Target, a bacterial antibiotic biosynthesis monooxygenase (possibly a single domain of it): MGRVSLVVTIGFEPESKAEILRALLEHRARCLRDEPGTLQFEVMVPAEDACKLVLFELYADASALAAHSQGPSIGLYRKDVAGKITTSVKYTCTMGDEPTPR

Starting binder, a nanobody: QVQLQESGGGLVQAGGSLRVSCAASGRIPDINAMAWFRQAPGKEREFLAAMNDFGNTKYGDSVRGRFTISRDYAKNSVDLQLDGLRPEDTAVYYCAANLNTFDVYRASAVEYWGQGTQVTVSS

The two are predicted to dock like this:
Amino acid sequence: MGRVSLVVTIGFEPESKAEILRALLEHRARCLRDEPGTLQFEVMVPAEDACKLVLFELYADASALAAHSQGPSIGLYRKDVAGKITTSVKYTCTMGDEPTPR
Amino acid sequence: QVQLQESGGGLVQAGGSLRVSCAASGRIPDINAMAWFRQAPGKEREFLAAMNDFGNTKYGDSVRGRFTISRDYAKNSVDLQLDGLRPEDTAVYYCAANLNTFDVYRASAVEYWGQGTQVTVSS
Repeated sequence: MGRVSLVVTIGFEPESKAEILRALLEHRARCLRDEPGTLQFEVMVPAEDACKLVLFELYADASALAAHSQGPSIGLYRKDVAGKITTSVKYTCTMGDEPTPR
Repeated sequence: QVQLQESGGGLVQAGGSLRVSCAASGRIPDINAMAWFRQAPGKEREFLAAMNDFGNTKYGDSVRGRFTISRDYAKNSVDLQLDGLRPEDTAVYYCAANLNTFDVYRASAVEYWGQGTQVTVSS
């Protein structure tokens, strides 16, 4: 029963960046406030690529990730950015300093 | 590891409608994109529709305007509403999912497949 992390790169047209970043930061704030199992949520802005954002998210366990994925905040975020995120690469990880789940 | 279970297939008359559904389960069911394909006897799997985790959709040319994909993120499920069905739509309909990428548009890039559900359209 170990922590789960996500490393996510999302892509979009550069005209959408300000709106997506605003919505994502609001989503982050709600998650950190309202979801006890959401331990860390970082939104990173690439220095030289206007078409991308990079996220790091950390959850207490798989149930916490499921609660986040089914929660009200991600629903609001999806509405805010509907149709604007055109590419994504997501790595769902366990933590390398923790035992492999049986 | 993700398991995909399709449902909703069956026999329907030409011009009719059908809704096929797919539910994903697994230890870490955080799905980046889901899609539907179909395969008629003797043919390769054909891409029909996809939706990523943020609602962006793509449709195959042969079904554009007739089929509608939707996702229920709380249930980790994806539906395909099949309208205006024709005998040529008769096939096994397969659910597809990728955990890591959005690239569910080509069968060779799909990470996980369901078992399929039969749709048969009578004239």

The site combined a helical face of the target, including Leu65, Ala66, Ser69, Tyr77, Arg78 and Val81, with a loop from Ala82 to Ile85 and a strand from Thr86 to Thr92. The nanobody, numbered sequentially here, began with all three of its binding loops engaged. Asp30 in CDR1 formed a salt bridge with target Lys90. In CDR2, Asp53 paired with target Arg78, and Phe54 rested against target Tyr77 and Ile85. CDR3 met the strand, while Tyr73 and Ala74 of the framework reached the helical face. All structures and binding changes described here were computed, not observed in experiments.

## Trial 1: L99R

L99R, in CDR3, produced a large predicted gain in binding. Leucine had only grazed target Lys90, and arginine made similarly faint contact with Lys90 and Thr92. The clearer changes came in CDR1, where Asp30 gained a hydrogen bond to target Thr92, Asn32 gained one to the backbone of target Ser88, and Arg27 met target Met1. The benefit may therefore have been indirect, through the seating of that loop. This variant became the running best.

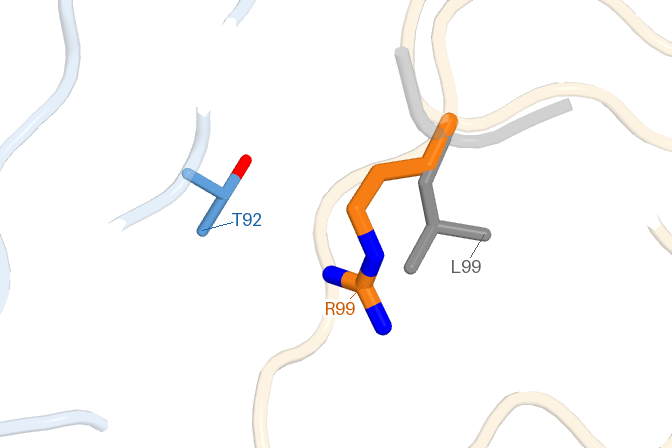
L99R near target Thr92, with the old side chain in gray, the new one in orange and the target in blue. Only one of the repeated predictions is pictured each time, with dashes for its possible hydrogen bonds; the description keeps to bonds found in a majority of the models.

## Trial 2: P29Q and T101V

With P29Q in CDR1 and T101V in CDR3, computed binding went down sharply. Pro29 had lain against target Ala66, and Thr101 had brushed target Ser88. The variant could not be placed reliably on the target, so its contacts offered no explanation, and neither mutation could be singled out. Both were discarded.

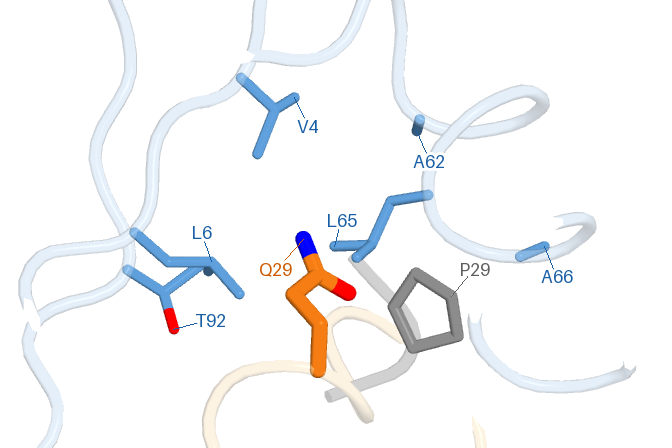
P29Q, with the variant overlaid on the earlier design's pose, near target Leu65, Ala66 and Thr92.

## Trial 3: F54V

F54V, in CDR2, came out far behind in the prediction. The phenylalanine ring had spanned target Tyr77, Val81 and Ile85, whereas valine reached only Ile85. A new salt bridge between binder Asp53 and target Lys90 did not compensate. Valine was probably too short to cover this hydrophobic patch, and Phe54 stayed.

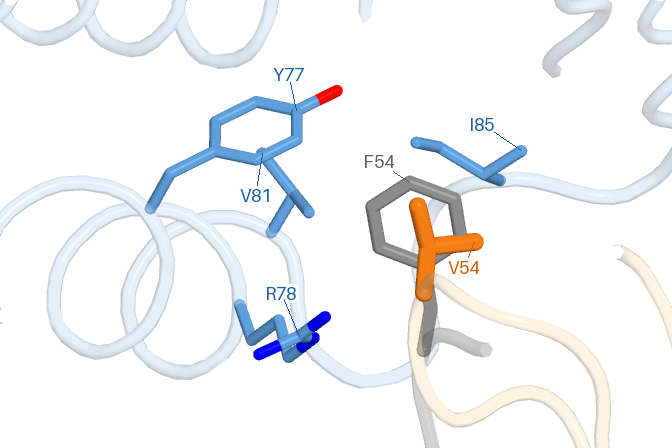
F54V beside target Tyr77, Arg78, Val81 and Ile85.

## Trial 4: F54I

F54I was predicted to diminish binding greatly. No dependable bound structure emerged, leaving the contacts of isoleucine unknown. Taken with the valine result, this suggested that hydrophobicity alone was insufficient and that the patch favored the reach and flat face of a ring. Phe54 was retained.

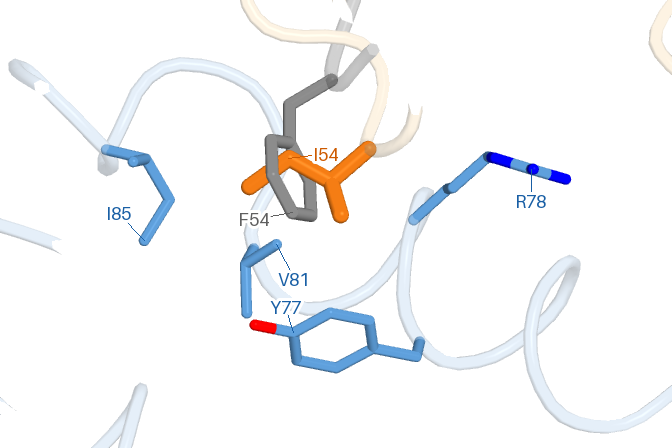
F54I alongside target Tyr77, Arg78, Val81 and Ile85.

## Trial 5: F102D

F102D, in CDR3, left computed binding about level. Phenylalanine had lain along target Ile85 through Ser88. Aspartate touched only Thr87 and Ser88 but bonded to the Ser88 backbone through both its main chain and its side chain. Elsewhere, binder Asn52 replaced Asn56 in bonding to the backbone of target Ile85. Polar contacts apparently offset the lost packing, and the running best was unchanged.

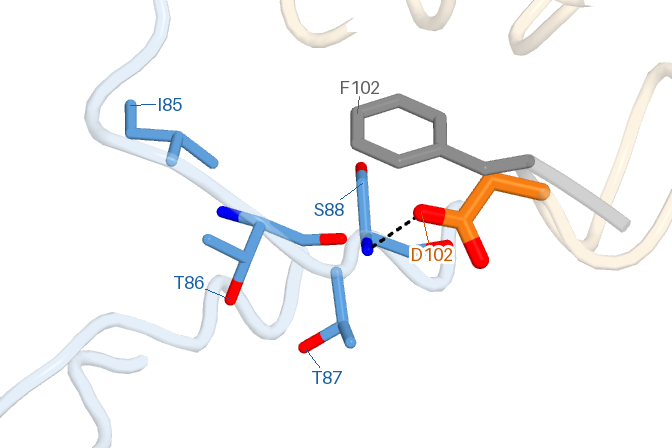
F102D against target residues Ile85 through Ser88.

## Trial 6: N52S and F102W

Combining N52S in CDR2 with F102W gave a large predicted loss. Ser52 lacked even the light contact that asparagine had made with target Ile85. Tryptophan, despite its size, merely skimmed target Ser88, and binder Phe54 lost touch with target Val81. The bulkier ring may have fitted the strand poorly, but its effect could not be separated from that of serine. Neither was kept.

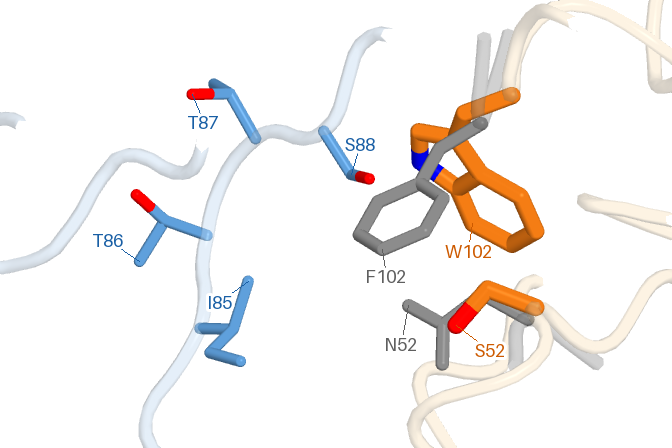
N52S and F102W near target Ile85, Thr86, Thr87 and Ser88.

## Trial 7: N56Y and F102D

N56Y in CDR2, together with F102D, came out ahead in the prediction. Tyr56 gave up asparagine's hydrogen bond to the backbone of target Ile85 and settled against target Thr86. Binder Asn52 took over that bond, Phe54 gained a main-chain bond to target Gly83, and Asp102 again bonded to target Ser88. Since F102D alone had been neutral, the gain probably came from the added ring, by itself or in concert with aspartate. Both mutations entered the running best.

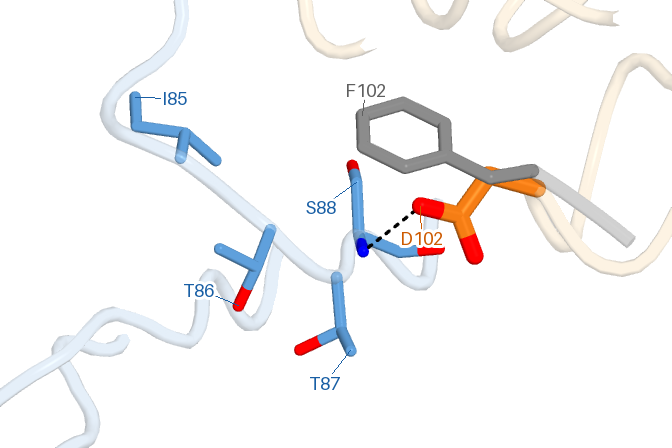
F102D beside the target stretch from Ile85 to Ser88.

## Trial 8: G55L

G55L, in CDR2, made little difference to predicted binding. Glycine had scarcely met target Gly83, while leucine reached target Arg78 and Ala82. The position evidently had room for a side chain, but extra contact did not itself bring a benefit. Gly55 remained.

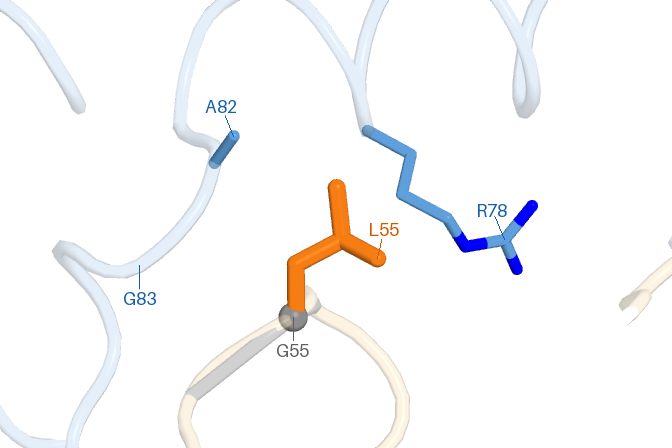
G55L near target Arg78, Ala82 and Gly83.

## Trial 9: F54V

When F54V was made in the current running best, computed binding fell steeply. Valine kept contact with target Ile85 but lost target Tyr77 and the main-chain bond to Gly83. Binder Asn32, Asn52 and Asp53 also lost polar links to target Ser88, Ile85 and Arg78, respectively. The ring thus seemed to hold its neighbors in position as well as covering the patch, and it was retained.

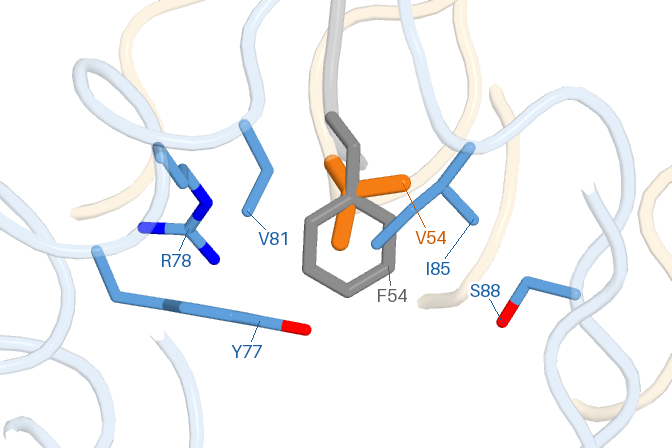
F54V with target Tyr77, Arg78, Val81, Ile85 and Ser88.

## Trial 10: P29D, G55E and N100Q

P29D, G55E and N100Q, one in each CDR, were together predicted to boost binding. Where proline had touched only target Ala66, Asp29 contacted Leu65, Ala66 and Ser69 and hydrogen-bonded to Ser69. Glu55 rested on target Ala82, and Gln100 preserved asparagine's main-chain pairing with target Lys90. Binder Ile31 added a backbone hydrogen bond to Lys90, while Asn32 packed against target Ser88 and Lys90. A closer fit of CDR1 was a plausible cause, although no mutation could be credited individually. All three were carried forward.

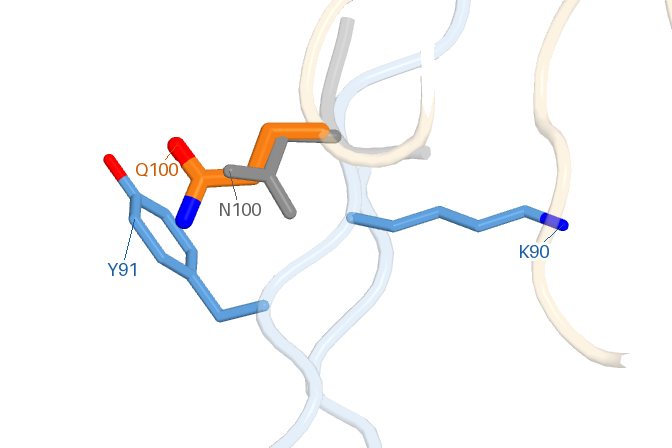
N100Q next to target Lys90 and Tyr91.

## Trial 11: N32L and D102S

N32L in CDR1, paired with D102S, led to a predicted loss. Asn32 had hydrogen-bonded to both the backbone and the side chain of target Ser88, which leucine's hydrocarbon side chain could not do, and only contact with target Lys90 survived. Binder Asp29 also came away from the helix. Ser102 preserved its bonds to Ser88, making Leu32 the likelier cause. The pair was dropped.

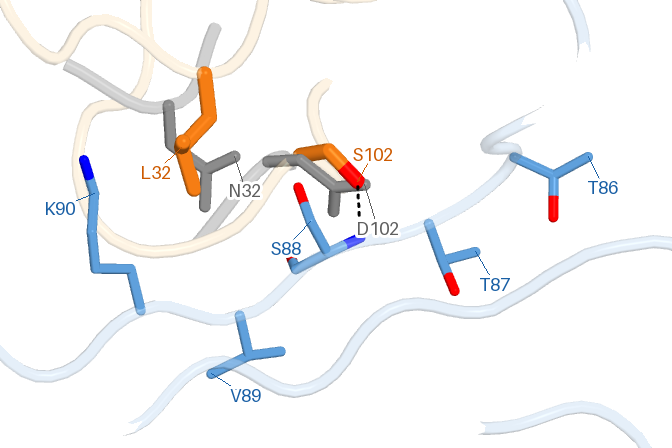
N32L and D102S along target residues Thr86 through Lys90.

## Trial 12: Y56F

Computed binding held steady with Y56F. Both rings lay against target Gly83 and Thr86, suggesting that the tyrosine hydroxyl contributed little. The running best kept Tyr56.

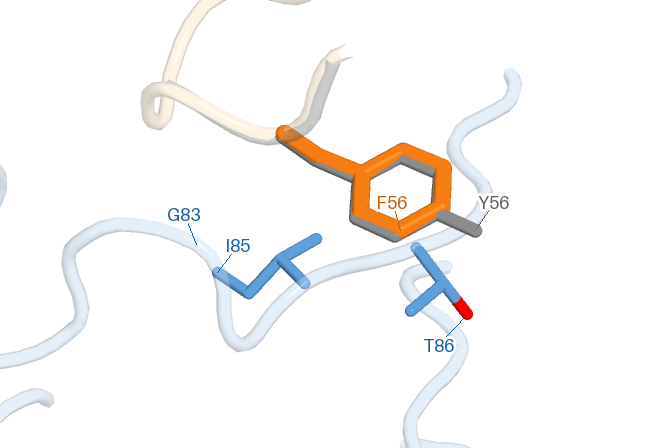
Y56F beside target Gly83, Ile85 and Thr86.

## Trial 13: D29N and N52D

The variant carrying D29N and N52D came out behind in the prediction. Asn29 reproduced the contacts of aspartate, but Asp52 lost the hydrogen bond to the backbone of target Ile85. Asparagine can donate a hydrogen bond to a backbone carbonyl, whereas charged aspartate cannot. This pointed to position 52, without isolating it, and neither mutation was adopted.

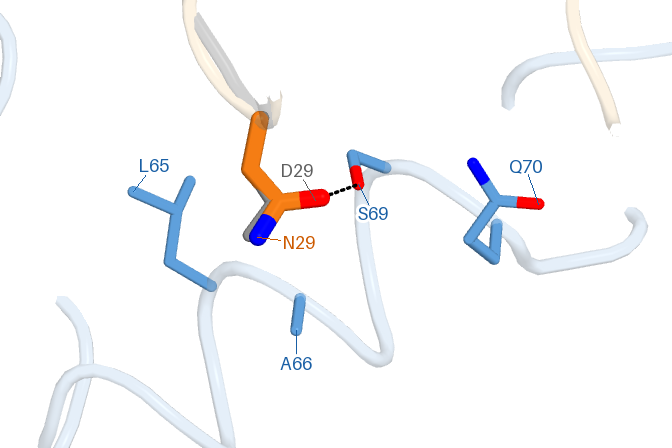
D29N near target Leu65, Ala66, Ser69 and Gln70.

## Trial 14: D53E

D53E, in CDR2, was roughly neutral in the prediction. Aspartate had formed salt bridges with target Arg78 and Lys90. The longer glutamate kept the Lys90 bridge and the backbone hydrogen bond to Arg78, though the Arg78 bridge and binder Ile31's bond to Lys90 disappeared. Either acid seemed to suit these basic neighbors, and Asp53 stayed.

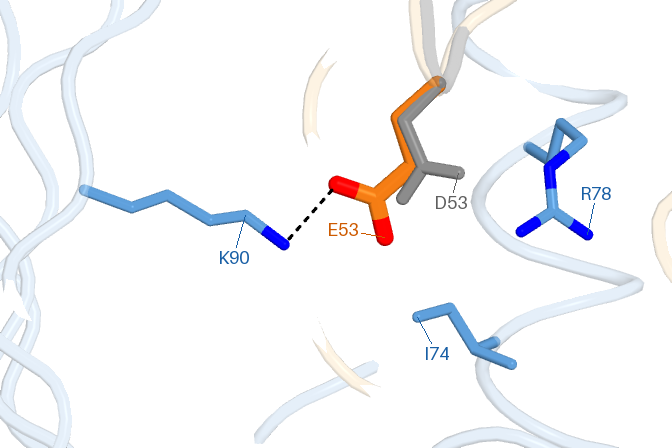
D53E with target Ile74, Arg78 and Lys90.

## Trial 15: D29S and D102S

D29S with D102S brought no clear change in computed binding. Ser29 touched only target Leu65, giving up Ala66 and the bond to Ser69, while Ser102 maintained the bonds to target Ser88. Binder Tyr73 gained a backbone hydrogen bond to target Gln70. Neither negative charge appeared essential, which strengthened the suspicion of Leu32 in trial 11 and Asp52 in trial 13. The running best stood.

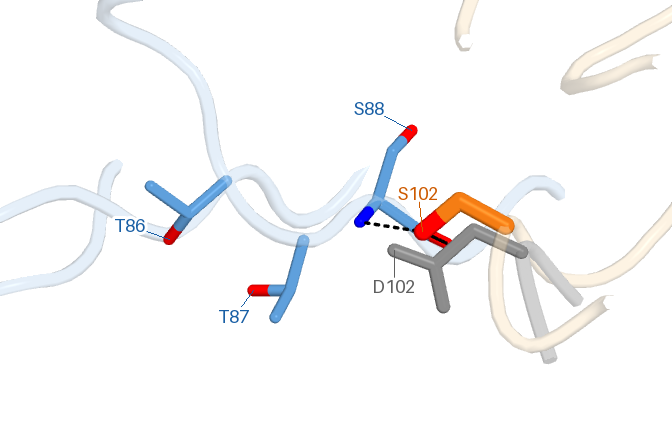
D102S against target Thr86, Thr87 and Ser88.

## Trial 16: D30K

Computed binding went down with D30K in CDR1. Lysine still touched target Thr92 but lost aspartate's hydrogen bond to it, and the adjacent binder Asp29 lost its contacts with the helix. A long, positive side chain near target Lys90 may have unsettled the loop. Asp30 was kept.

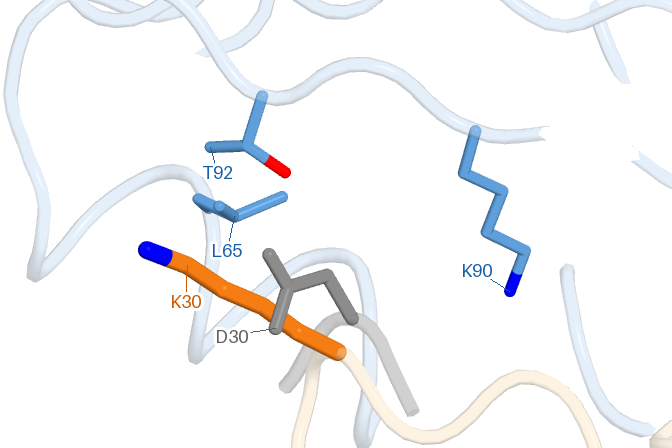
D30K near target Leu65, Lys90 and Thr92.

## Trial 17: R27N

R27N, in CDR1, barely moved the prediction. Arginine had by now only a glancing contact with target Thr92, and asparagine had no consistent partner. The position appeared peripheral, and Arg27 remained.

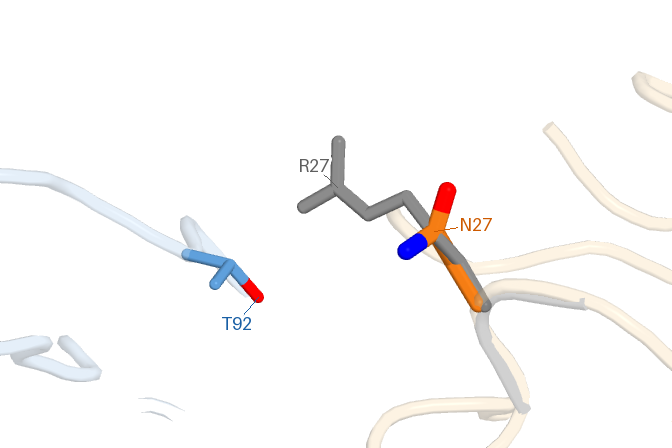
R27N near target Thr92.

## Trial 18: N52Y

A large predicted loss followed N52Y. Asparagine had bonded to the backbone of target Ile85, but the tyrosine variant yielded no trustworthy bound arrangement. A ring may have been too bulky to replace the compact amide, though the contacts could not confirm this. Asn52 stayed.

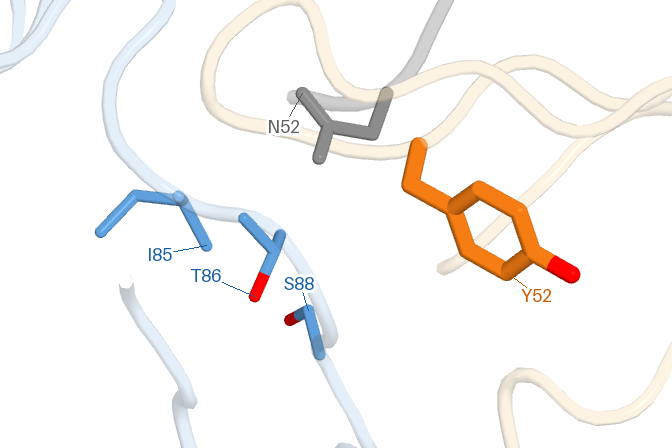
N52Y beside target Ile85, Thr86 and Ser88.

## Trial 19: N32T and Y56W

N32T and Y56W together were predicted to diminish binding. Thr32 touched target Ser88 without making either of asparagine's hydrogen bonds. Trp56 added target Ile85 to the ring's contacts with Gly83 and Thr86, but binder Ile31 lost its bond to target Lys90, and Phe54 lost contact with target Arg78. The result echoed trial 11, although tryptophan may have shared responsibility. Both were discarded.

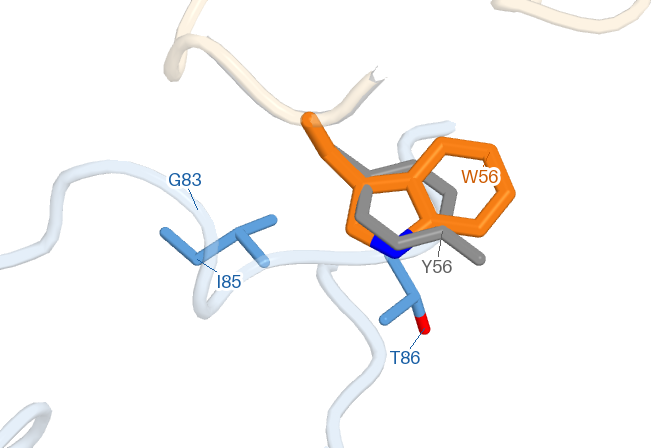
Y56W against target Gly83, Ile85 and Thr86.

## The final design

The best design overall came from trial 10 and carried P29D, G55E, N56Y, L99R, N100Q and F102D. Its interface was modelled with confidence, and its predicted binding far exceeded that of the start.

Final sequence: QVQLQESGGGLVQAGGSLRVSCAASGRIDDINAMAWFRQAPGKEREFLAAMNDFEYTKYGDSVRGRFTISRDYAKNSVDLQLDGLRPEDTAVYYCAANRQTDDVYRASAVEYWGQGTQVTVSS

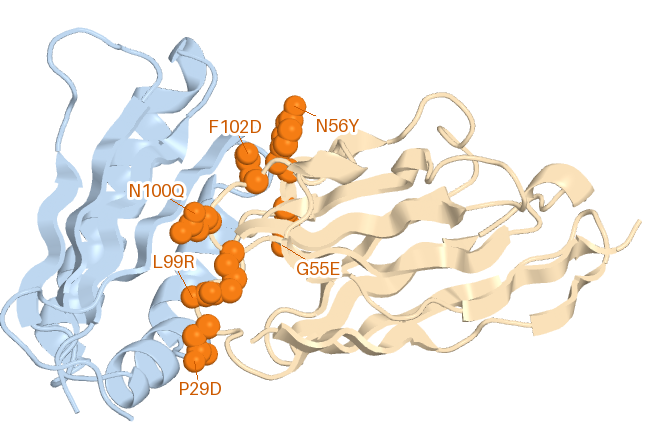
The whole final complex, with the target in pale blue, the binder in pale orange and the side chains that differ from the start as orange spheres.

## What the target favored

The predictions favored a hydrophobic anchor surrounded by well-placed hydrogen bonds. Binder Phe54 supplied the anchor against target Tyr77, Val81 and Ile85, and a second ring at position 56, tyrosine or phenylalanine, covered target Gly83 and Thr86. Compact polar side chains suited the target's loop and strand: Asn52 for the Ile85 backbone, Asn32 for Ser88 and Asp30 for Thr92. Position 102 accepted phenylalanine or a small hydrogen-bonding residue, while position 100 paired with target Lys90 through its main chain. Either acid served at position 53, near target Arg78 and Lys90. Arginine was strongly favored over leucine at position 99 despite little direct contact, whereas positions 27, 29 and 55 allowed some latitude.

The clearest changes to avoid were valine or isoleucine at 54, tyrosine at 52 and lysine at 30. Other replacements of Asn52, replacements of Asn32, tryptophan at 56 or 102, and P29Q with T101V were also disfavored in the predictions, though only in combinations that left individual effects uncertain.